The target is a DUF2442 domain-containing protein.

Target sequence: MEPLVDITTVDVVGEYRLRLVFEDGTVGEVDFTGRDWRGVFEPLRDPAYFARVDVDPEGGTISWPNGADMAPEPLHEEARRNAVQPAPSTG

Starting minibinder sequence: SMEEIKEEIRKILREILELLEKLKESDPNNDELLDKIFFRAIRLRVLMRKAGLYKASIASKVGEFYEKGASKEDIEEYMKEIKSVLEEV

Predicted structure:
């Protein structure tokens, strides 16, 4: 079995921009600006719908209310390229 | 049980193969067929993770077809890999 790269936290940090935290400690941003949203992803053409993203722990990735999700591996790779410092805990 | 999970994986893989054949014969931009394959692939991801059989190339390929489109060759390559995995499960 391949190593898992589960997403544990998602934050919307801009229009079509997410900050992702992965179980392996990777923290980075991914940018979906200009993406052509087709089929099950068509509702994401509305930025307000895109913002309704959440983590699905069973699949280890992000998903939207209609059940659409994304492969975490390409997200992990992009997040590594756009790594950010983890936000301080404010508790 | 593990056996029940593996049997469900096999069932889903066979269903995806049938849908991929239809996609190949119609249009790789057929969003209705892609959606049917995609939701099965979501379930497959969960089951393969539970069985310790997870392979990103199998469970996560369909997202690439939405984003980049797919040629008939791309679909055939995916089908070949699914058949190979099906023999192992």
């Amino acid at each position: 079995m391949e190593p898992l790269v589960d997403i544990t936290t998602v934050d919307v940090v801009g229009e079509y921009r997410l900050r992702l935290v992965f179980e392996d400690g990777t923290v980075g941003e991914v940018d979906f600006t200009g993406r052509d949203w087709r089929g099950v992803f068509e509702p994401l053409r509305d930025p307000a719908y895109f913002a309704r993203v959440d983590v699905d722990p069973e699949g280890g990735t992000i998903s939207w209310p209609n059940g659409a999700d994304m492969a975490p591996e390409p997200l992990h790779e992009e997040a590594r390229r756009n790594a950010v410092q983890p936000a301080p805990s404010t508790g | 049980s593990m056996e029940e999970i593996k049997e469900e994986i096999r069932k889903i893989l066979r269903e995806i193969l049938e849908l991929l054949e239809k996609l190949k014969e119609s249009d790789p931009n057929n969003d209705e067929l892609l959606d049917k394959i995609f939701f099965r692939a979501i379930r497959l991801r969960v089951l393969m993770r539970k069985a310790g059989l997870y392979k990103a190339s199998i469970a996560s390929k369909v997202g690439e077809f939405y984003e980049k489109g797919a040629s008939k060759e791309d679909i055939e390559e995916y089908m070949k890999e699914i058949k190979s995995v099906l023999e192992e499960v």

All structures and outcomes here are computed predictions, with no measured affinities behind them.

Problem. The starting design is the first reference. Its F39 touches target V40 and G67, its V46 touches target E58, and its Y66 lies against target R38, V40 and F41. Is predicted binding better after F39→L + V46→W + Y66→W, or not?

Solution. It is not; it is far worse. L39 loses target G67, while W66 trades side-chain contact with target R38 and V40 for G39. W46 adds target G59, but reshaping the aromatic patch around V40 probably costs more.

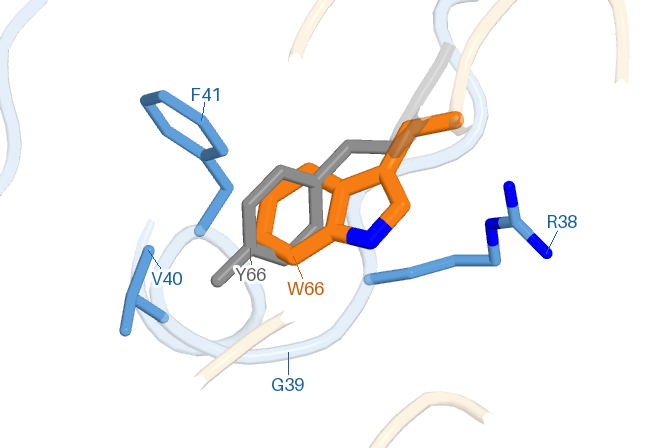
Binder Y66→W beside target R38, G39, V40 and F41, with the old side chain gray, the new one orange and the target blue. The close-ups each come from a single predicted structure, whose polar contacts are dashed; the text counts only contacts that most of the models share.

Problem. Binder L34 grazes target R38, binder R45 brushes target G59 and D69 through P72, and binder E67 forms a salt bridge with target R35. Rate L34→I + R45→E + E67→I as a change to predicted binding.

Solution. Very harmful, most likely. The mutant has no reliable placement on the target. Plausibly, E45 is repelled by an acidic surface, and isoleucine cannot replace the salt bridge.

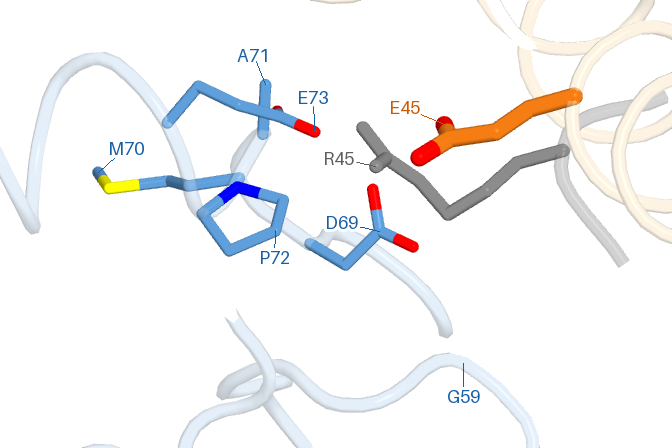
Binder R45→E near target G59 and D69 through E73.

Problem. Binder I42 rests against target D69, and the backbone of binder F65 hydrogen-bonds to target R38. What is the computed verdict on I42→N + F65→Q?

Solution. Unfavourable, with much weaker binding predicted. N42 hydrogen-bonds to target D69, but Q65 loses touch with the target, and binder N29 and D31 lose hydrogen bonds to target R38 and G39. Removing the phenylalanine may unsettle this end of the interface.

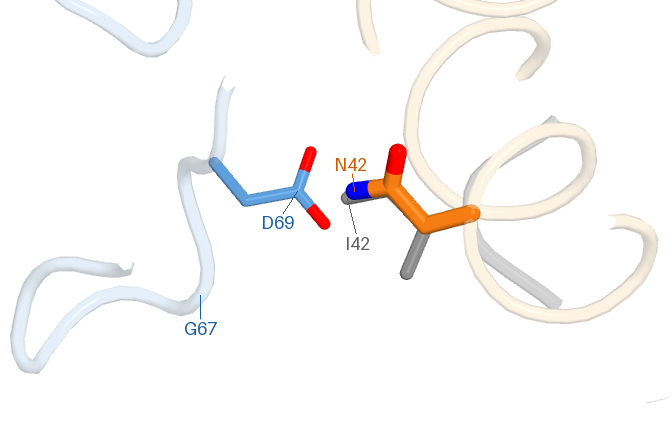
Binder I42→N with target G67 and D69.

Problem. Binder V46 meets target E58, binder K55 skims target E2, and binder Y66 covers target R38, V40 and F41. Might V46→N + K55→E + Y66→F be expected to bind more poorly?

Solution. Yes, far poorer binding is expected. N46 keeps its contact, but F66 loses target V40 and E55 has no lasting partner. The missing hydroxyl may matter, as may placing an acid near target E2.

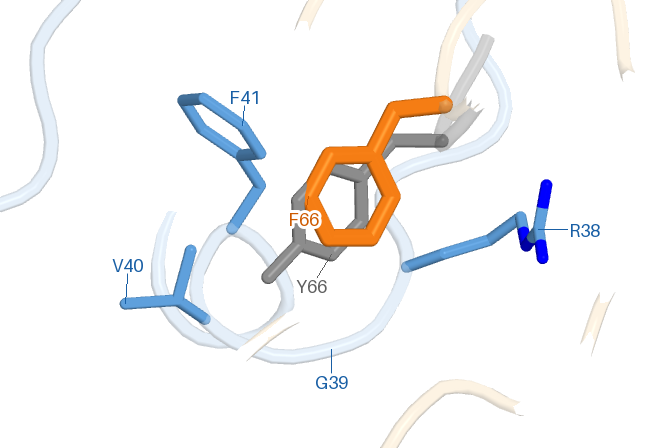
Binder Y66→F with target R38, G39, V40 and F41.

Problem. Binder R45 lightly meets target G59 and D69 through P72. Binder Y54 touches target M1 and L4 and hydrogen-bonds to E2 and E73, while binder Y66 sits against target R38, V40 and F41. Do R45→K + Y54→H + Y66→H improve the modelled binding?

Solution. It appears not; it worsens sharply, and no dependable complex emerges. Histidine is smaller and more polar than tyrosine, so both ends of the interface may lose their grip.

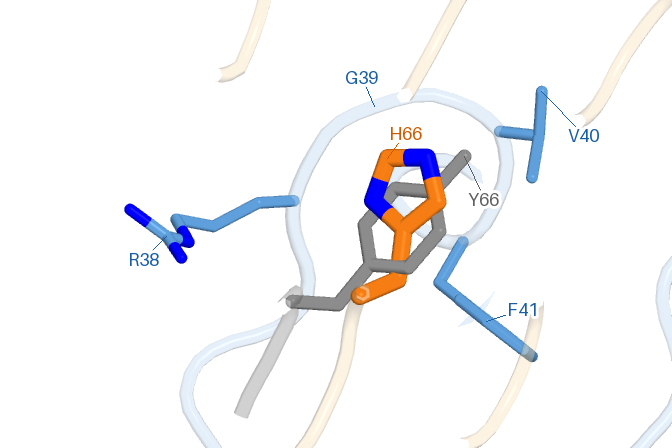
Binder Y66→H near target R38, G39, V40 and F41.

Problem. Binder F38 touches target V40, F41, A68 and D69. Binder A56 touches target E73 and hydrogen-bonds to E2, and binder E67 pairs with target R35. Is predicted binding better after F38→Y + A56→G + E67→Q?

Solution. No, it is much worse. Y38 gains hydrogen bonds to target D69, but G56 loses target E73 and Q67 loses the salt bridge. These losses, perhaps with glycine loosening the third helix, seem to outweigh the gain.

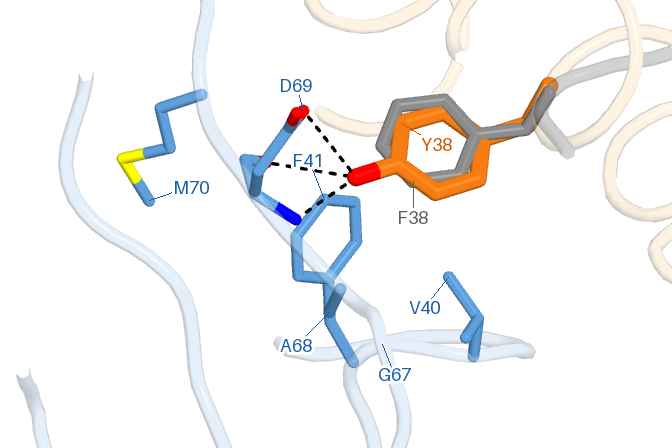
Binder F38→Y with target V40, F41 and G67 through M70.

Problem. Binder D35 lies against target G39 and accepts a backbone hydrogen bond from target V40. Binder Y54 engages target M1, E2, L4 and E73, and binder E67 pairs with target R35. Rate D35→R + Y54→G + E67→Q for predicted binding.

Solution. Most likely very harmful. The binder's new R35 touches V40 without the hydrogen bond, G54 only grazes target E2, and Q67 keeps just a hydrogen bond in place of its salt bridge. Binder D31 also loses its salt bridge to target R38. Several anchors apparently weaken together.

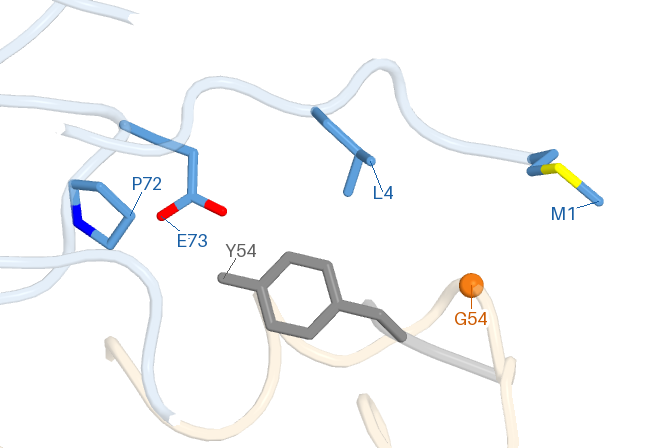
Binder Y54→G with target M1, L4, P72 and E73.

Problem. Binder I42 rests against target D69, and binder S60 only just reaches target A71 and E73. What is the computed verdict on I42→K + S60→N?

Solution. Favourable: predicted binding improves, and this mutant becomes the reference. K42 keeps target D69 and hydrogen-bonds to the backbone of target G67. N60 settles against target A71 and hydrogen-bonds to E73. Longer hydrogen-bond donors plausibly suit this acidic surface, though neither mutation can be credited alone.

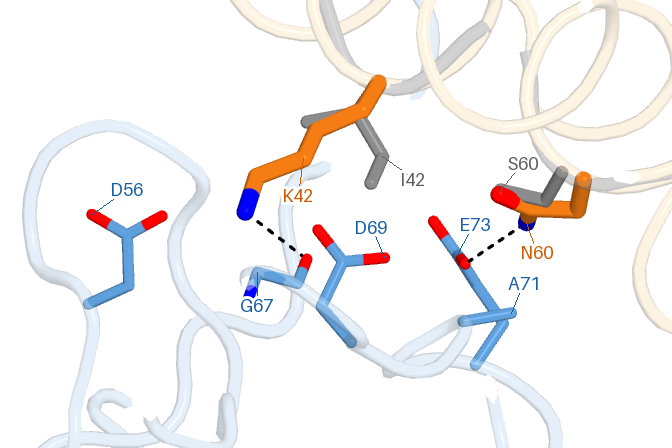
Binder I42→K + S60→N with target D56, G67, D69, A71 and E73.

Problem. Binder A59 and K61 have no persistent target contacts, while binder N60 engages target A71 and E73. Might A59→G + N60→V + K61→M be expected to bind more poorly?

Solution. No; it should bind better, and it becomes the reference, retaining K42. V60 gives up the hydrogen bond and lies against target P74, a nonpolar ring that suits valine. Binder G59 grazes target A71, and M61 stays out of contact. Removing the methyl at 59 may let the helix sit closer.

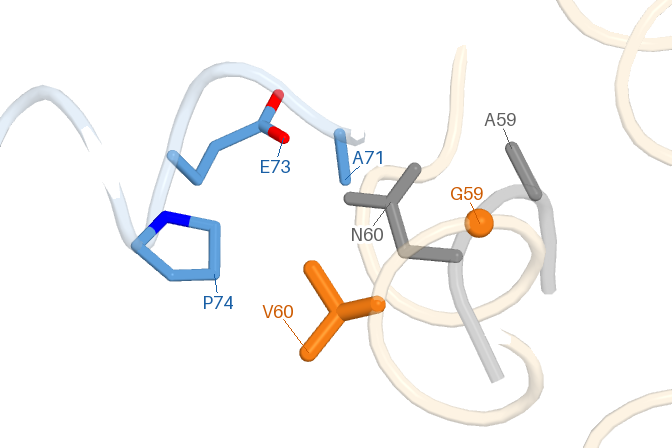
Binder N60→V + A59→G with target A71, E73 and P74.

Problem. Binder F38 touches target V40, A68 and D69. In this reference, binder R45 forms salt bridges with target D6 and E73, hydrogen-bonds to target G59 and touches P72. Do F38→R + R45→K improve the modelled binding?

Solution. Apparently not; it falls steeply, leaving no trustworthy binding arrangement. Lysine keeps the charge but probably cannot span the partners of arginine's broad, branched tip. Arginine at binder position 38 also puts a charge against nonpolar residues.

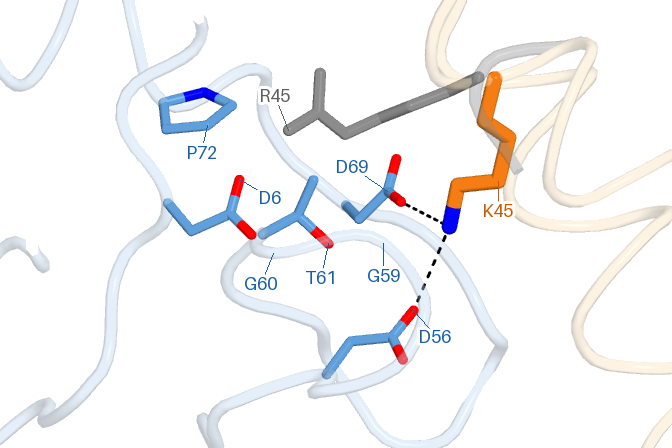
Binder R45→K near target D6, D56, G59, G60, T61, D69 and P72.

Problem. Binder N29 brushes target R38, binder V46 touches target E58, and binder V60 touches target P74. Is predicted binding better after N29→D + V46→I + V60→S, or not?

Solution. No, it is worse. D29 gains a salt bridge to target R38, and I46 and S60 keep the old partners, so the contacts do not explain the decline. Serine may simply cover P74 less well.

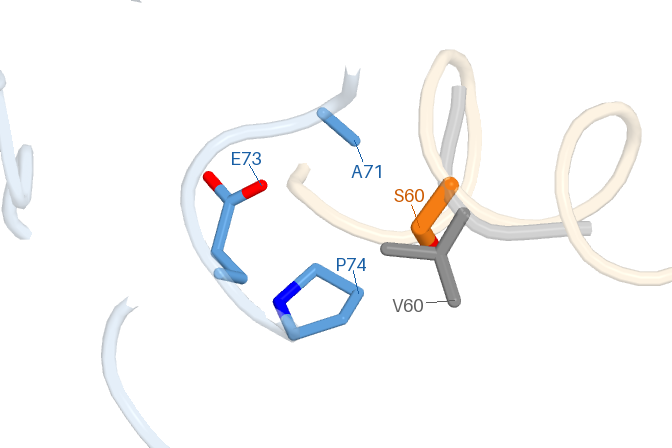
Binder V60→S with target A71, E73 and P74.

Problem. Binder N29 skims target R38, while binder R45 links target D6, G59, P72 and E73. Rate N29→T + R45→Y for predicted binding.

Solution. Strongly harmful, in all likelihood. Y45 holds only target G59, and both salt bridges vanish. T29 gains a backbone hydrogen bond to target R38, and binder K42 pairs with target D56 and D69, but these do not appear to replace the arginine.

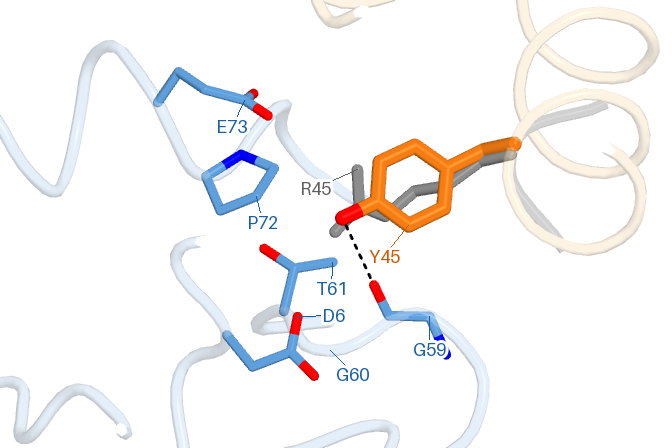
Binder R45→Y with target D6, G59, G60, T61, P72 and E73.

Problem. Binder A56 touches target E73 and hydrogen-bonds through its backbone to target E2, whereas binder V85 has no regular target partner. What is the computed verdict on A56→P + V85→A?

Solution. Neutral; predicted binding is about unchanged, and the reference stays. P56 keeps E73 but, lacking a backbone NH, loses the bond to E2. A85 remains out of contact. That bond seems dispensable here, or is offset by one regained between binder F65 and target R38.

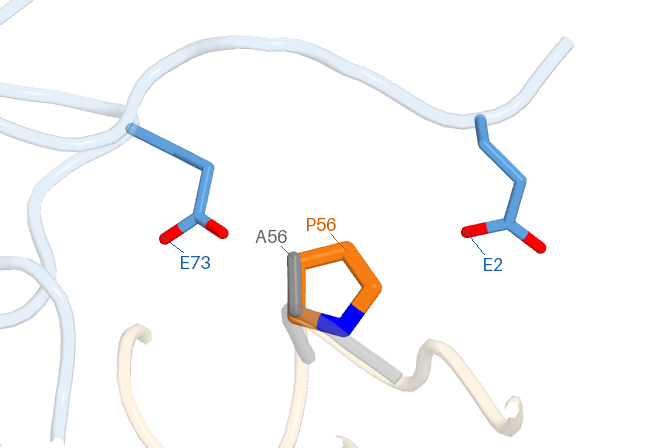
Binder A56→P with target E2 and E73.

Problem. Binder G52 and K55 lightly touch target M1 and E2, respectively, and binder Y66 covers target R38, V40 and F41. Might G52→P + K55→V + Y66→M be expected to bind more poorly?

Solution. Yes, poorer binding is expected. P52 rests against target M1, but V55 drops out of contact and M66 retains only target F41. A slim, flexible chain probably cannot cover this patch as tyrosine does.

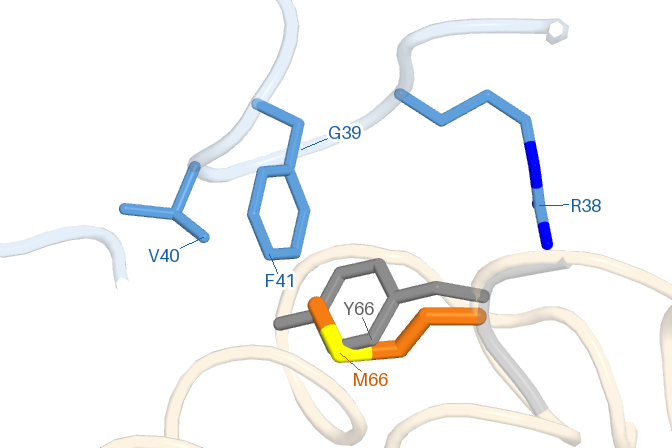
Binder Y66→M with target R38, G39, V40 and F41.

Problem. Binder F38 touches target V40, A68 and D69. Binder R49 touches target L4, pairs with D6 and hydrogen-bonds to the E58 backbone. Do F38→H + R49→K improve the modelled binding?

Solution. It appears not; little changes, and the reference stays. H38 keeps a ring against target V40 and A68, adds F41 and hydrogen-bonds to D69. K49 preserves the arginine's interactions and adds a bond to the target G59 backbone. Each replacement seems able to do the old job.

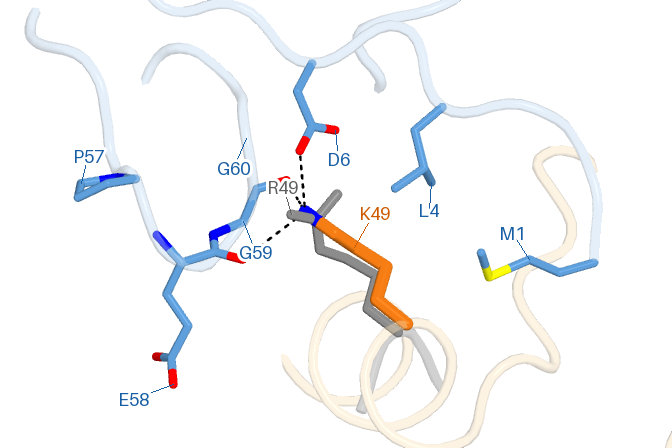
Binder R49→K with target M1, L4, D6 and P57 through G60.

Problem. Binder D31 pairs with target R38 and hydrogen-bonds to G39, and binder L34 grazes target R38. Binder K42 touches target D69 and hydrogen-bonds to G67. Is predicted binding better after D31→N + L34→S + K42→L?

Solution. No, it is far worse. N31 merely brushes target G39 and E42, S34 loses contact, and L42 keeps only target D69. Neutralizing both charges probably removes useful polar anchors.

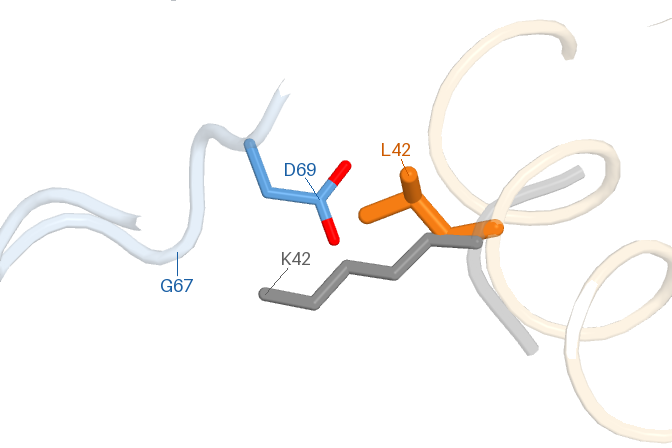
Binder K42→L with target G67 and D69.

Problem. Binder F39 lies against target V40 and G67, and binder V60 against target P74. Rate F39→S + V60→H for predicted binding.

Solution. Very harmful, most likely. H60 still touches P74, but S39 makes no lasting contact. Losing the ring over V40 is the more visible cause, although histidine may also fit poorly.

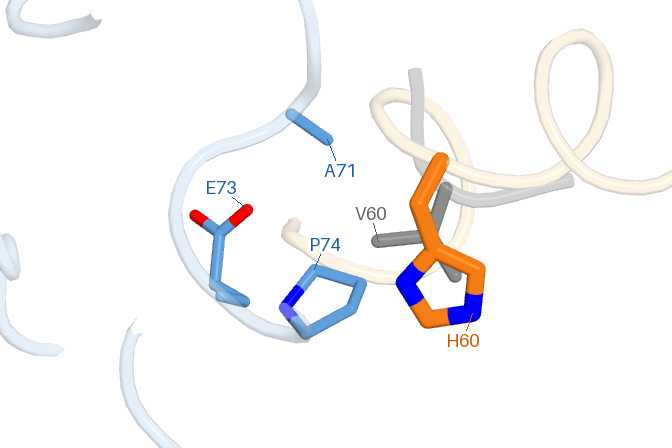
Binder V60→H with target A71, E73 and P74.

Problem. Binder R45 pairs with target D6 and E73, binder R49 also pairs with D6, and binder Y54 engages target M1, L4 and E73. What is the computed verdict on R45→H + R49→H + Y54→T?

Solution. Unfavourable, with much weaker binding predicted. H45 keeps only a hydrogen bond to the target G59 backbone, while H49 and T54 disengage. Short, largely uncharged histidines presumably cannot hold these acids, and threonine lacks tyrosine's reach.

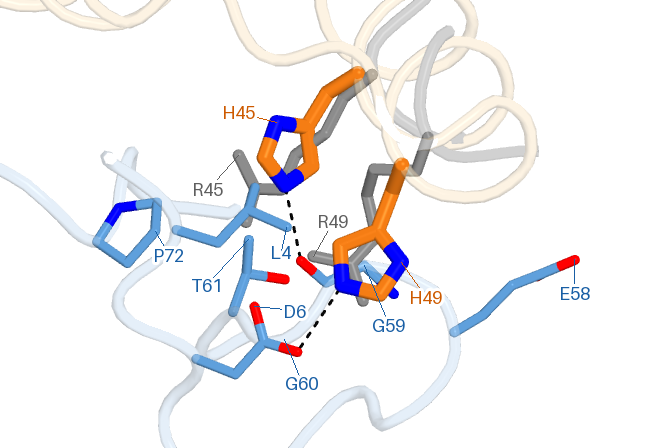
Binder R45→H + R49→H with target L4, D6, E58 through T61 and P72.

The best design overall carries I42→K + A59→G + S60→V + K61→M relative to the start, and is predicted to bind better through a confidently modelled interface.

Final sequence: SMEEIKEEIRKILREILELLEKLKESDPNNDELLDKIFFRAKRLRVLMRKAGLYKASIGVMVGEFYEKGASKEDIEEYMKEIKSVLEEV

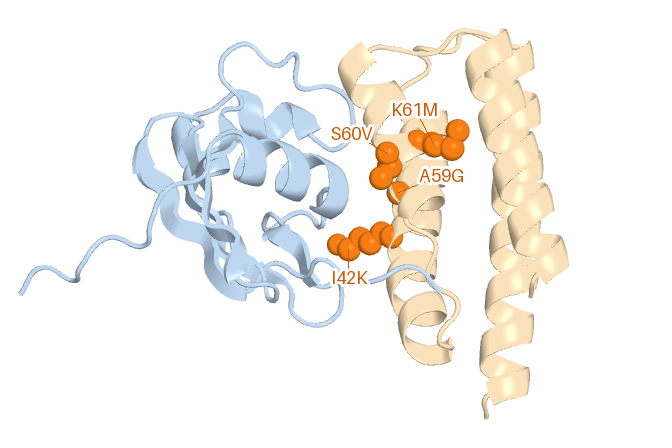
The whole final complex, with the target pale blue, the binder pale orange and side chains that differ from the start as orange spheres.

Because mutations always come in groups, the preferences at single positions are inferences. Along the target's acidic surface, the predictions favor long, positive side chains: arginine at binder position 45 for target D6 and E73, arginine or lysine at 49 for target D6, and lysine at 42 beside target G67 and D69. They favor acids at binder positions 31 and 67, facing target R38 and R35, and aspartate at 35 for the backbone of target V40.

Around target V40 and F41, the predictions favor rings: phenylalanine or histidine at binder position 38, phenylalanine at 39 and tyrosine at 66. Tyrosine also suits binder position 54, against target M1, L4 and E73. Compact side chains fit elsewhere, with valine at 46 beside target E58, alanine or proline at 56 beside target E73, and valine at 60 against target P74, accompanied by binder G59 and M61.

The predictions argue against replacing binder R45, Y54 or Y66, shrinking binder F39, or neutralizing binder D31 or E67, since every mutant that does so is computed to bind worse. They also discourage giving up these anchors for a new hydrogen bond elsewhere.